The target is the restriction endonuclease type II EcoRII C-terminal domain-containing protein from Campylobacter.

Target sequence: MGLGKIVDSILPSADAFSEFRNQCIIGSMKTTLRERWQEVVEEINRSNLPNIYLLTTDNNISENQIKQMREHNIILVVNKEVKDTFLNYRNVISFETYLTTNIPQVLKYWEDQNEH

Starting antibody Fv, with VH and VL each numbered sequentially: VH: EVQLVESGPALVKPTQTLTLTCSFSGFSLSTSDFIASWIRQPPGKALEWLALIMEMMGYRYITYSSSLKTRLTISKDTSKSQVVLTMTNMDPVDTATYYCARLIMDLAYAEFTIDLWGRGTLVTVSS VL: QPVLTQPPSASGTPGQRVTISCSGSSSIMRFYSISWYQQVPGTAPKLLIYGNSNRPSGVPDRFSGSKSATSASLAISGLQSEDEADYYCAAGGILLENAVVFGGGTKLTVL

This is the structural model for those sequences.
Amino acid sequence: MGLGKIVDSILPSADAFSEFRNQCIIGSMKTTLRERWQEVVEEINRSNLPNIYLLTTDNNISENQIKQMREHNIILVVNKEVKDTFLNYRNVISFETYLTTNIPQVLKYWEDQNEH
Amino acid sequence: EVQLVESGPALVKPTQTLTLTCSFSGFSLSTSDFIASWIRQPPGKALEWLALIMEMMGYRYITYSSSLKTRLTISKDTSKSQVVLTMTNMDPVDTATYYCARLIMDLAYAEFTIDLWGRGTLVTVSS
Amino acid sequence: QPVLTQPPSASGTPGQRVTISCSGSSSIMRFYSISWYQQVPGTAPKLLIYGNSNRPSGVPDRFSGSKSATSASLAISGLQSEDEADYYCAAGGILLENAVVFGGGTKLTVL
């Protein structure tokens, strides 16, 4: 499928991505963030992706990092405490939102297609 | 080493409420993300999932078997490192070995896997 | 009808390779990974395979798993008498109606 090693997940599947990549969630997981979000930017550009979801358990995230990630189409998935610190940033979502909104919307699209 | 120990009555009368406790040792429910579940197995029959409680990244999620959800309650006592299952209106068909389980989640796929099972406790429902 | 379907039994002789199948709906088989659990009679189940094909530490490499768009398979090579057990496939996910779904189980007899 051509995605690099920094991609940890393709929801709902690699087959779905080959069929219609814009209806998939492409995820990367990084326990400690620091500057490693830059690898994700390189993948978005190389593979012409609309975005990548970057999942992290890191509690030490700066506002400047969030602004930079937003400019590069990274959706950052964080714990509730970090989300509550950065409520005004549309590219920062909680783990709850990821599980209860983003993932269900993607799976509903594919279930409605009933092509399999 | 993490261990799960189920406790509760071996015998319950029809219509009574069953309360089962799962004690976690070697693992703190107050300081760690966790996923726990209850599964039962009637004698000679297949495994049946009952309930799940998850606390992950500040999100608490509880879900139940669709066929039994009106009878089930799962809860956590973080200070005692225990997970509790309550099942109402017991019937002889509910006779089974009840297992506590720890699960892990692949965060990127939101998928559950049971990585540790308790030894199970047999609950007989009879008058 | 169980959401995941397994043959009720399987058998083999020591040294043989045996496979146990697990089938389910297209939505489960396309979008969810399959795990396998071994249950020796009188004991609790234990995790044998997760993520379709991964073995946890301590599981012999003669156990292997695979999955296609329509089914999953557990293979046991070099069959041994202690492999006599019940084997369950399962899928688990937050979006499933039941968060963990087990197959009906396969009783493996070693002749």

All structures and binding outcomes described here were computed, not measured.

## Trial 1: VH Y59R/L107V

VH Tyr59, in CDR-H2, lay against the target's helical Glu96, Leu99 and Thr100, while VH Leu107, in CDR-H3, touched target Met29 and Phe95. Predicted affinity for the Y59R/L107V variant fell sharply. No reliable binding pose emerged. Trading a ring for a charge and shortening the leucine may both have cost nonpolar contact, but their effects could not be separated.

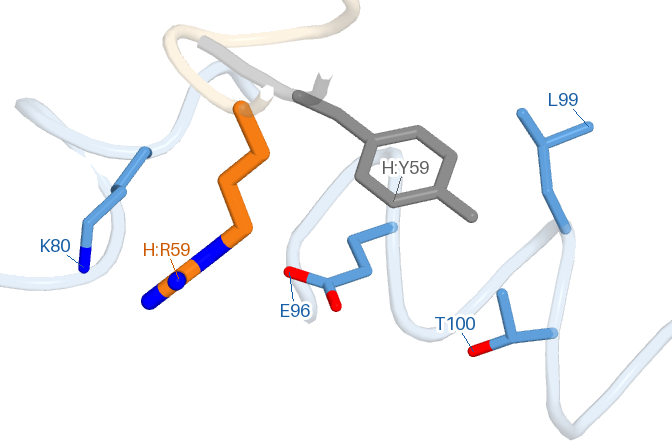
VH Y59R overlaid on the earlier pose, with the old side chain gray, the new one orange, and target Lys80, Glu96, Leu99 and Thr100 blue. The close-ups each come from a single predicted structure, whose polar contacts are dashed; the text follows the consensus of the predictions, so the two can differ.

## Trial 2: VH Y109L

VH Tyr109 touched target Ser9 and Leu11 and hydrogen-bonded to the backbone of Ile10. What Y109L did was boost predicted binding, making this variant the incumbent. Leucine kept the Ser9 and Leu11 contacts without the hydrogen bond, and VH Met105 gained contact with target Phe95. A smaller aliphatic side chain probably sat more comfortably against this strand.

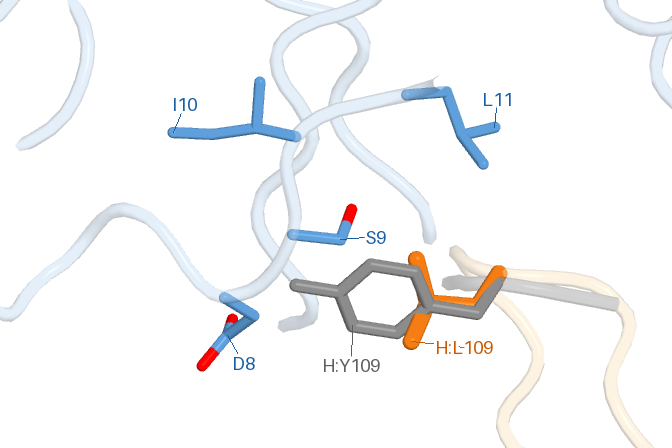
VH Y109L beside target Asp8, Ser9, Ile10 and Leu11.

## Trial 3: VL F31L

VL Phe31, in CDR-L1, rested on target Pro12 and Trp110. Modelled binding was essentially unaffected by F31L, so the incumbent stayed. Leucine retained Pro12 and exchanged Trp110 for Glu111, suggesting that this site did not require an aromatic ring.

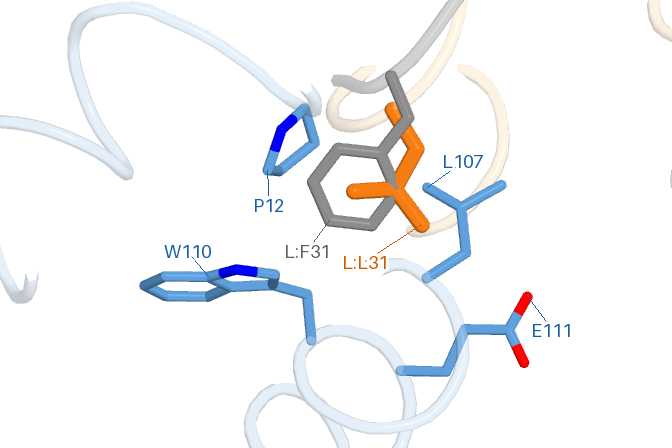
VL F31L with target Pro12, Leu107, Trp110 and Glu111.

## Trial 4: VL L95T

VL Leu95, in CDR-L3, met Ile103, Pro104 and Leu107 on a target helix. Carrying L95T, the binder was about level with the incumbent in predicted binding, and the mutation was not kept. Threonine lost Ile103 but held the others, perhaps through its methyl group.

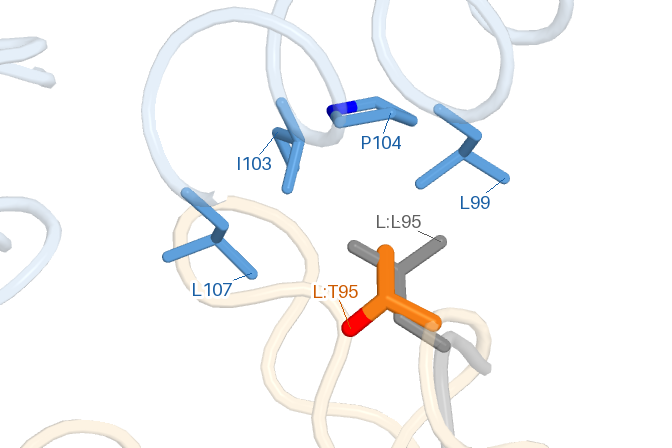
VL L95T with target Leu99, Ile103, Pro104 and Leu107.

## Trial 5: VL I94A

The neighboring VL Ile94 leaned on target Leu99. Introducing I94A brought a steep decline in predicted binding. The variant could not be placed on the target with confidence. Alanine may have left too little side chain to support the loop or fill the space around it.

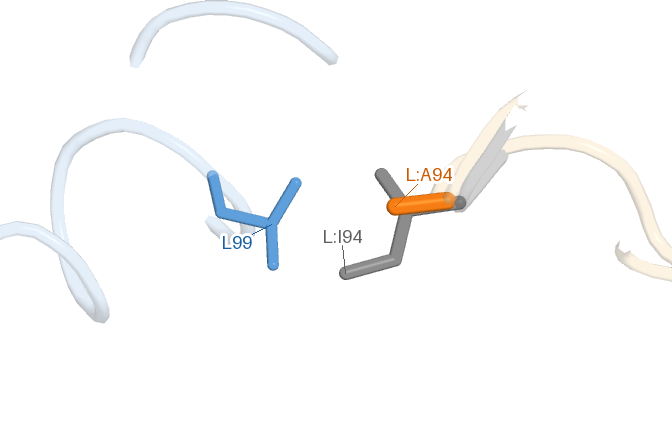
VL I94A near target Leu99.

## Trial 6: VL I94T

VL Ile94, the contact to target Leu99, was next changed to threonine. The expected effect on affinity was negligible, and isoleucine stayed. Threonine made no consistent target contact, while VL Phe31 picked up target Glu111. Losing the Leu99 contact therefore could not alone explain the alanine result. Threonine's branched shape may have preserved local support that alanine could not.

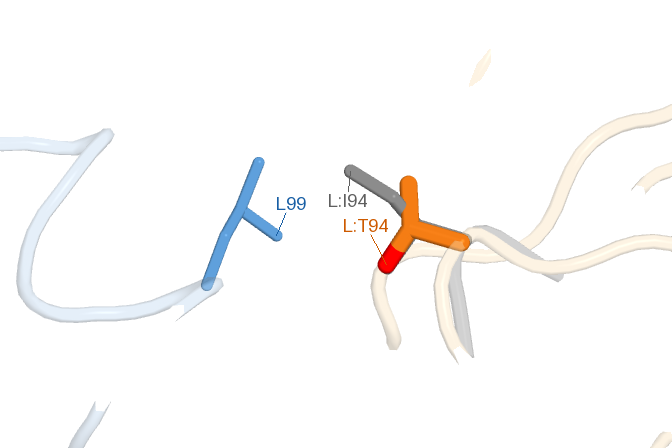
VL I94T near target Leu99.

## Trial 7: VH L107Y/A108P

VH Leu107 touched target Met29 and Phe95, and VH Ala108 made a backbone hydrogen bond to target Tyr98. Predicted affinity for the L107Y/A108P variant went down. Tyrosine kept Met29 but lost Phe95. Proline retained the hydrogen bond and touched target Ser9, and VL Phe31 reached target Glu111. Either the larger ring or proline's constrained backbone could have been responsible.

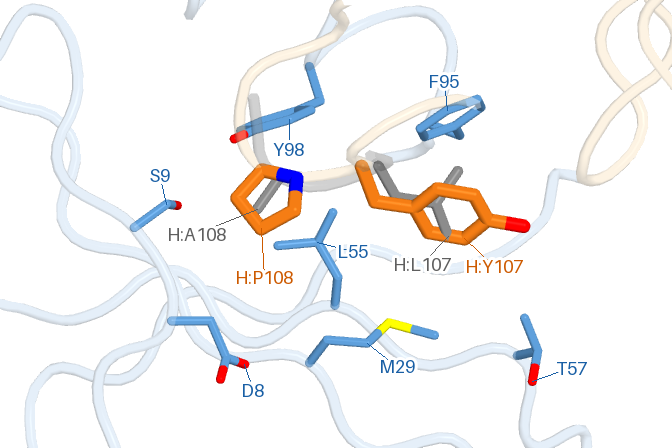
VH L107Y/A108P with target Ser9, Met29, Phe95 and Tyr98.

## Trial 8: VH A108I

VH Ala108, held by its backbone bond to target Tyr98, was now mutated alone. A108I boosted predicted binding greatly and joined the incumbent. Isoleucine kept that bond and reached target Ser9, Gly27, Ser28 and Leu55. VH Met105 also gained target Leu99, and VL Phe31 gained Glu111 and Asn114. The larger nonpolar side chain apparently filled a hollow against the target's strands that alanine had left empty.

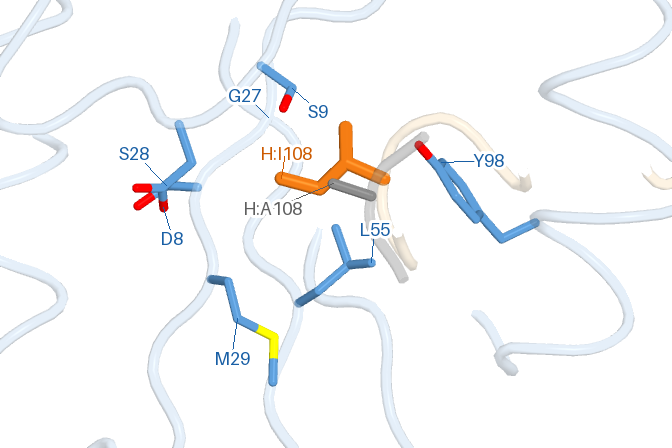
VH A108I with target Ser9, Gly27, Ser28, Leu55 and Tyr98.

## Trial 9: VH I108L/VL I94F

VH Ile108 occupied the site around target Gly27 and Leu55, and VL Ile94 touched target Leu99. Here I108L and I94F were examined together. Computed binding was enhanced, and both were carried forward. VH Leu108 added target Met29 to the existing contacts, and VL Phe94 spanned target Leu99 and Thr100. VH Met57 and Leu107 both gained target Leu55, although VL Phe31 lost Glu111 and Asn114. Fuller nonpolar packing probably helped, but neither mutation could be credited alone.

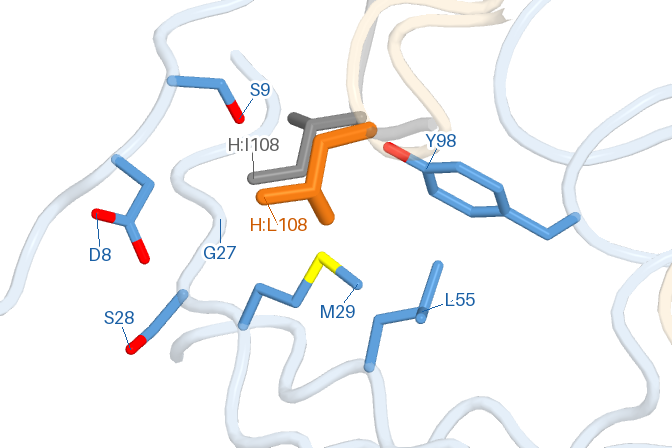
VH I108L with target Ser9, Gly27, Ser28, Met29, Leu55 and Tyr98.

## Trial 10: VL L95T

VL Leu95 still contacted target Ile103, Pro104 and Leu107 when threonine was retried in this new background. Carrying L95T, the binder was about unchanged in predicted binding, so leucine remained. Threonine held only Leu107, and VL Ser26 lost a hydrogen bond to target Asn114. These contacts seemed to contribute little.

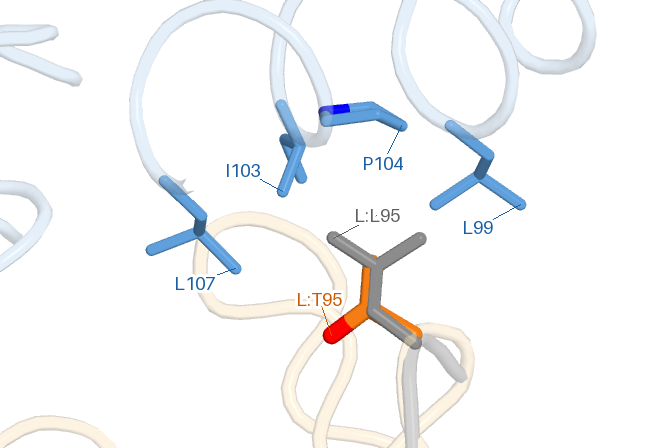
VL L95T beside target Leu99, Ile103, Pro104 and Leu107.

## Trial 11: VH Y59S/L108Y

VH Tyr59 covered target Glu96 and Leu99, while VH Leu108 sat among target Ser9, Gly27, Ser28, Met29 and Leu55. Introducing Y59S/L108Y gave a severe decline in predicted binding. There was no trustworthy pose to inspect. Serine may have uncovered the helix, or tyrosine may have overfilled the hollow, or both.

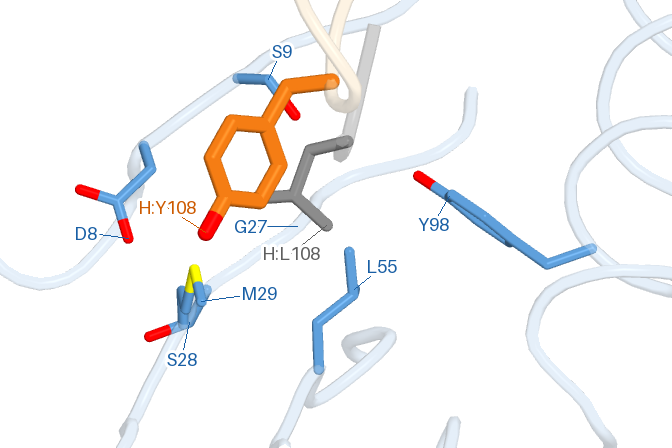
VH L108Y with target Ser9, Gly27, Ser28, Met29, Leu55 and Tyr98.

## Trial 12: VH L108F

VH Leu108, in the same hollow, was then changed on its own. The expected effect of L108F on affinity was strongly detrimental. Phenylalanine kept the backbone bond to target Tyr98 but left Ser28 and Met29 for Ile10, Ile25 and Ile26, and VH Leu109 lost target Ser9. Despite its new hydrophobic partners, the rigid ring probably fitted poorly and disturbed its neighbor.

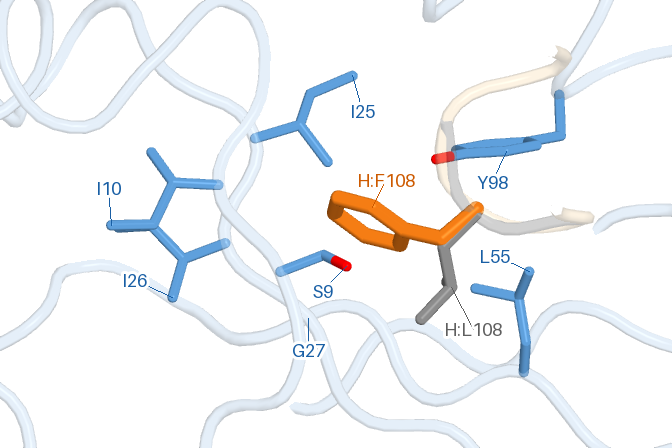
VH L108F with target Ser9, Ile10, Ile25, Ile26, Gly27 and Leu55.

## Trial 13: VL R30Y

VL Arg30, in CDR-L1, hydrogen-bonded to target Asn114. Predicted affinity for the R30Y variant stayed about the same, and the incumbent stood. Tyrosine lay against target Pro12 and Asn114, and VL Phe31 gained target Leu107 and Glu111, but the hydrogen bonds from VL positions 26 and 30 disappeared. Added packing may have offset the lost polar contacts.

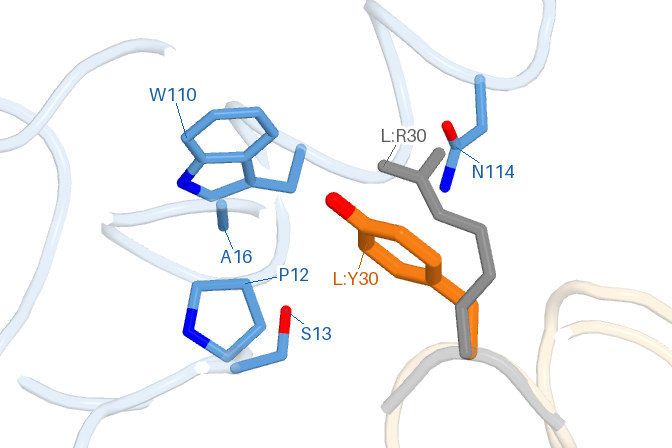
VL R30Y with target Pro12, Ser13, Trp110 and Asn114.

## Trial 14: VH L107F

VH Leu107 nestled against target Met29, Leu55 and Phe95. L107F reduced predicted binding substantially. Phenylalanine kept the same partners, but VH Leu108 lost target Met29. That small change hardly explained so large a drop, though crowding was plausible and would fit the earlier variant with tyrosine here.

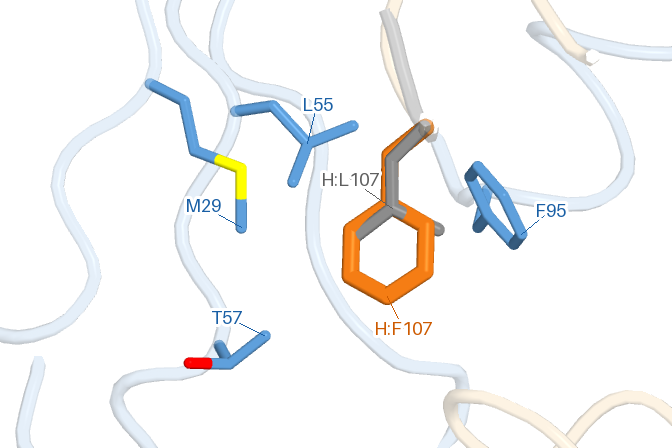
VH L107F with target Met29, Leu55, Thr57 and Phe95.

## Trial 15: VH L109F

VH Leu109 lay along target Ser9 and Leu11. When L109F was examined, modelled binding was diminished. The contacts were unchanged and offered no explanation. Since leucine had also outperformed tyrosine, this position seemed to prefer an aliphatic side chain to a ring.

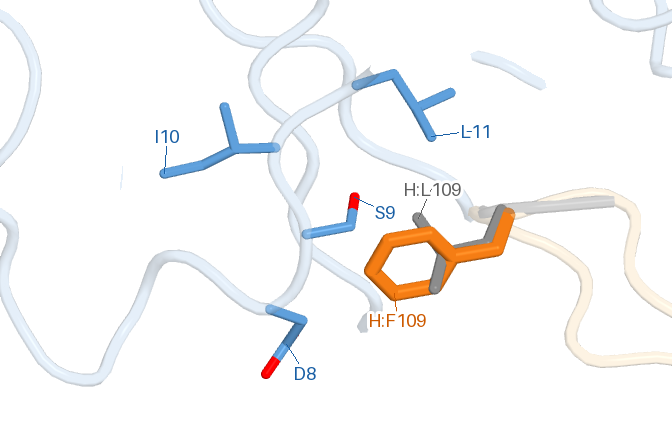
VH L109F beside target Asp8, Ser9, Ile10 and Leu11.

## Trial 16: VH L108V

VH Leu108 extended from target Ser9 across Gly27, Ser28 and Met29 to Leu55. Carrying L108V, the binder was impaired in predicted binding relative to the incumbent. Valine kept the backbone bond to target Tyr98 but lost Ser28 and Met29, while VH Met57 and Leu107 lost target Leu55. It was probably too short to fill the hollow.

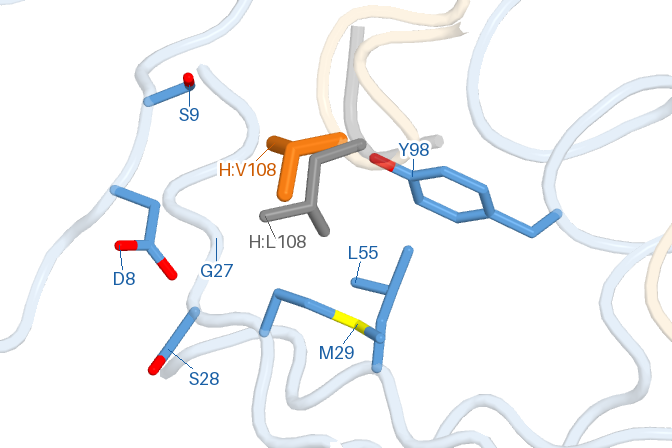
VH L108V with target Ser9, Gly27, Ser28, Met29, Leu55 and Tyr98.

## Trial 17: VH M54Y

VH Met54, in CDR-H2, only grazed target Leu99. Introducing M54Y produced a large decline in predicted binding. Tyrosine made just glancing contact with target Phe95 and Leu99, and VH Met105 lost Leu99. The ring may have disrupted packing between the binder's loops, which would make this position important despite its slight target contact.

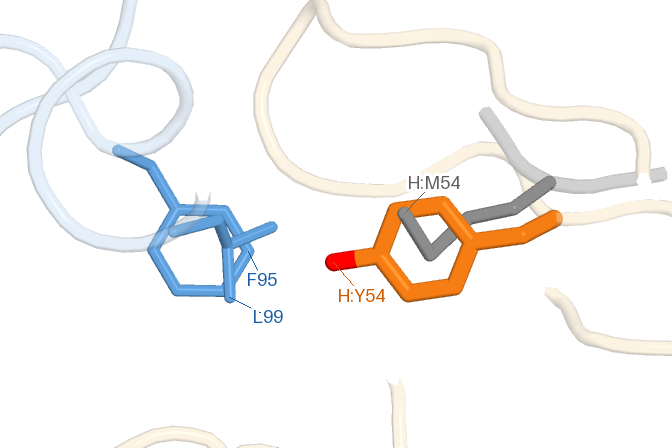
VH M54Y near target Phe95 and Leu99.

## What the target wants from a binder

The best design came from trial 9 and was predicted to bind far better than the start, with a confidently modelled interface. It carried VH A108L/Y109L and VL I94F.

Final sequence: VH: EVQLVESGPALVKPTQTLTLTCSFSGFSLSTSDFIASWIRQPPGKALEWLALIMEMMGYRYITYSSSLKTRLTISKDTSKSQVVLTMTNMDPVDTATYYCARLIMDLLLAEFTIDLWGRGTLVTVSS VL: QPVLTQPPSASGTPGQRVTISCSGSSSIMRFYSISWYQQVPGTAPKLLIYGNSNRPSGVPDRFSGSKSATSASLAISGLQSEDEADYYCAAGGFLLENAVVFGGGTKLTVL

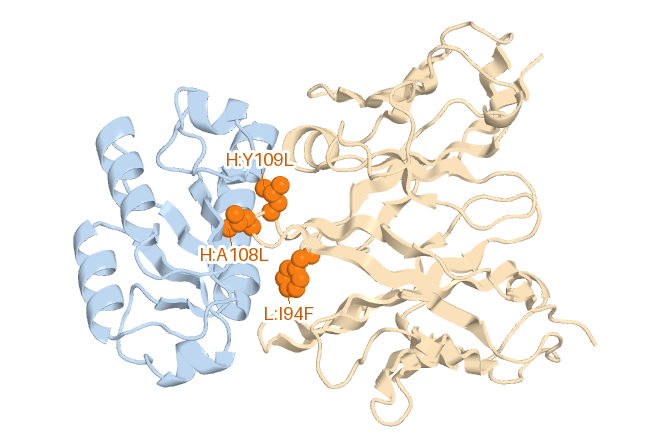
The final complex, with the target pale blue, the binder pale orange and side chains that differ from the start shown as orange spheres.

The predictions favored medium-sized aliphatic side chains at VH 107 to 109, facing the target's strands. VH 108 did best with leucine or isoleucine, filling the hollow by target Gly27, Ser28 and Leu55 while its backbone bonded to Tyr98. Alanine and valine appeared too small there. Leucine was also preferred at VH 107, against target Met29, Leu55 and Phe95, and at VH 109, against Ser9 and Leu11.

The target's Phe95 and Leu99 were covered by VH Met56, Met57, Tyr59 and Met105 and by VL Phe94, with VH Met57 also making a backbone hydrogen bond to target Lys80. The methionines among these were never varied, and Tyr59 changed only alongside other mutations, so their individual importance remained uncertain. VL 30, 31 and 95 tolerated the substitutions tried, without predicted gain.

The predictions argued against aromatic rings at VH 54 and 107 to 109, and against alanine at VL 94. Overall, they favored a snug nonpolar fit over sheer bulk.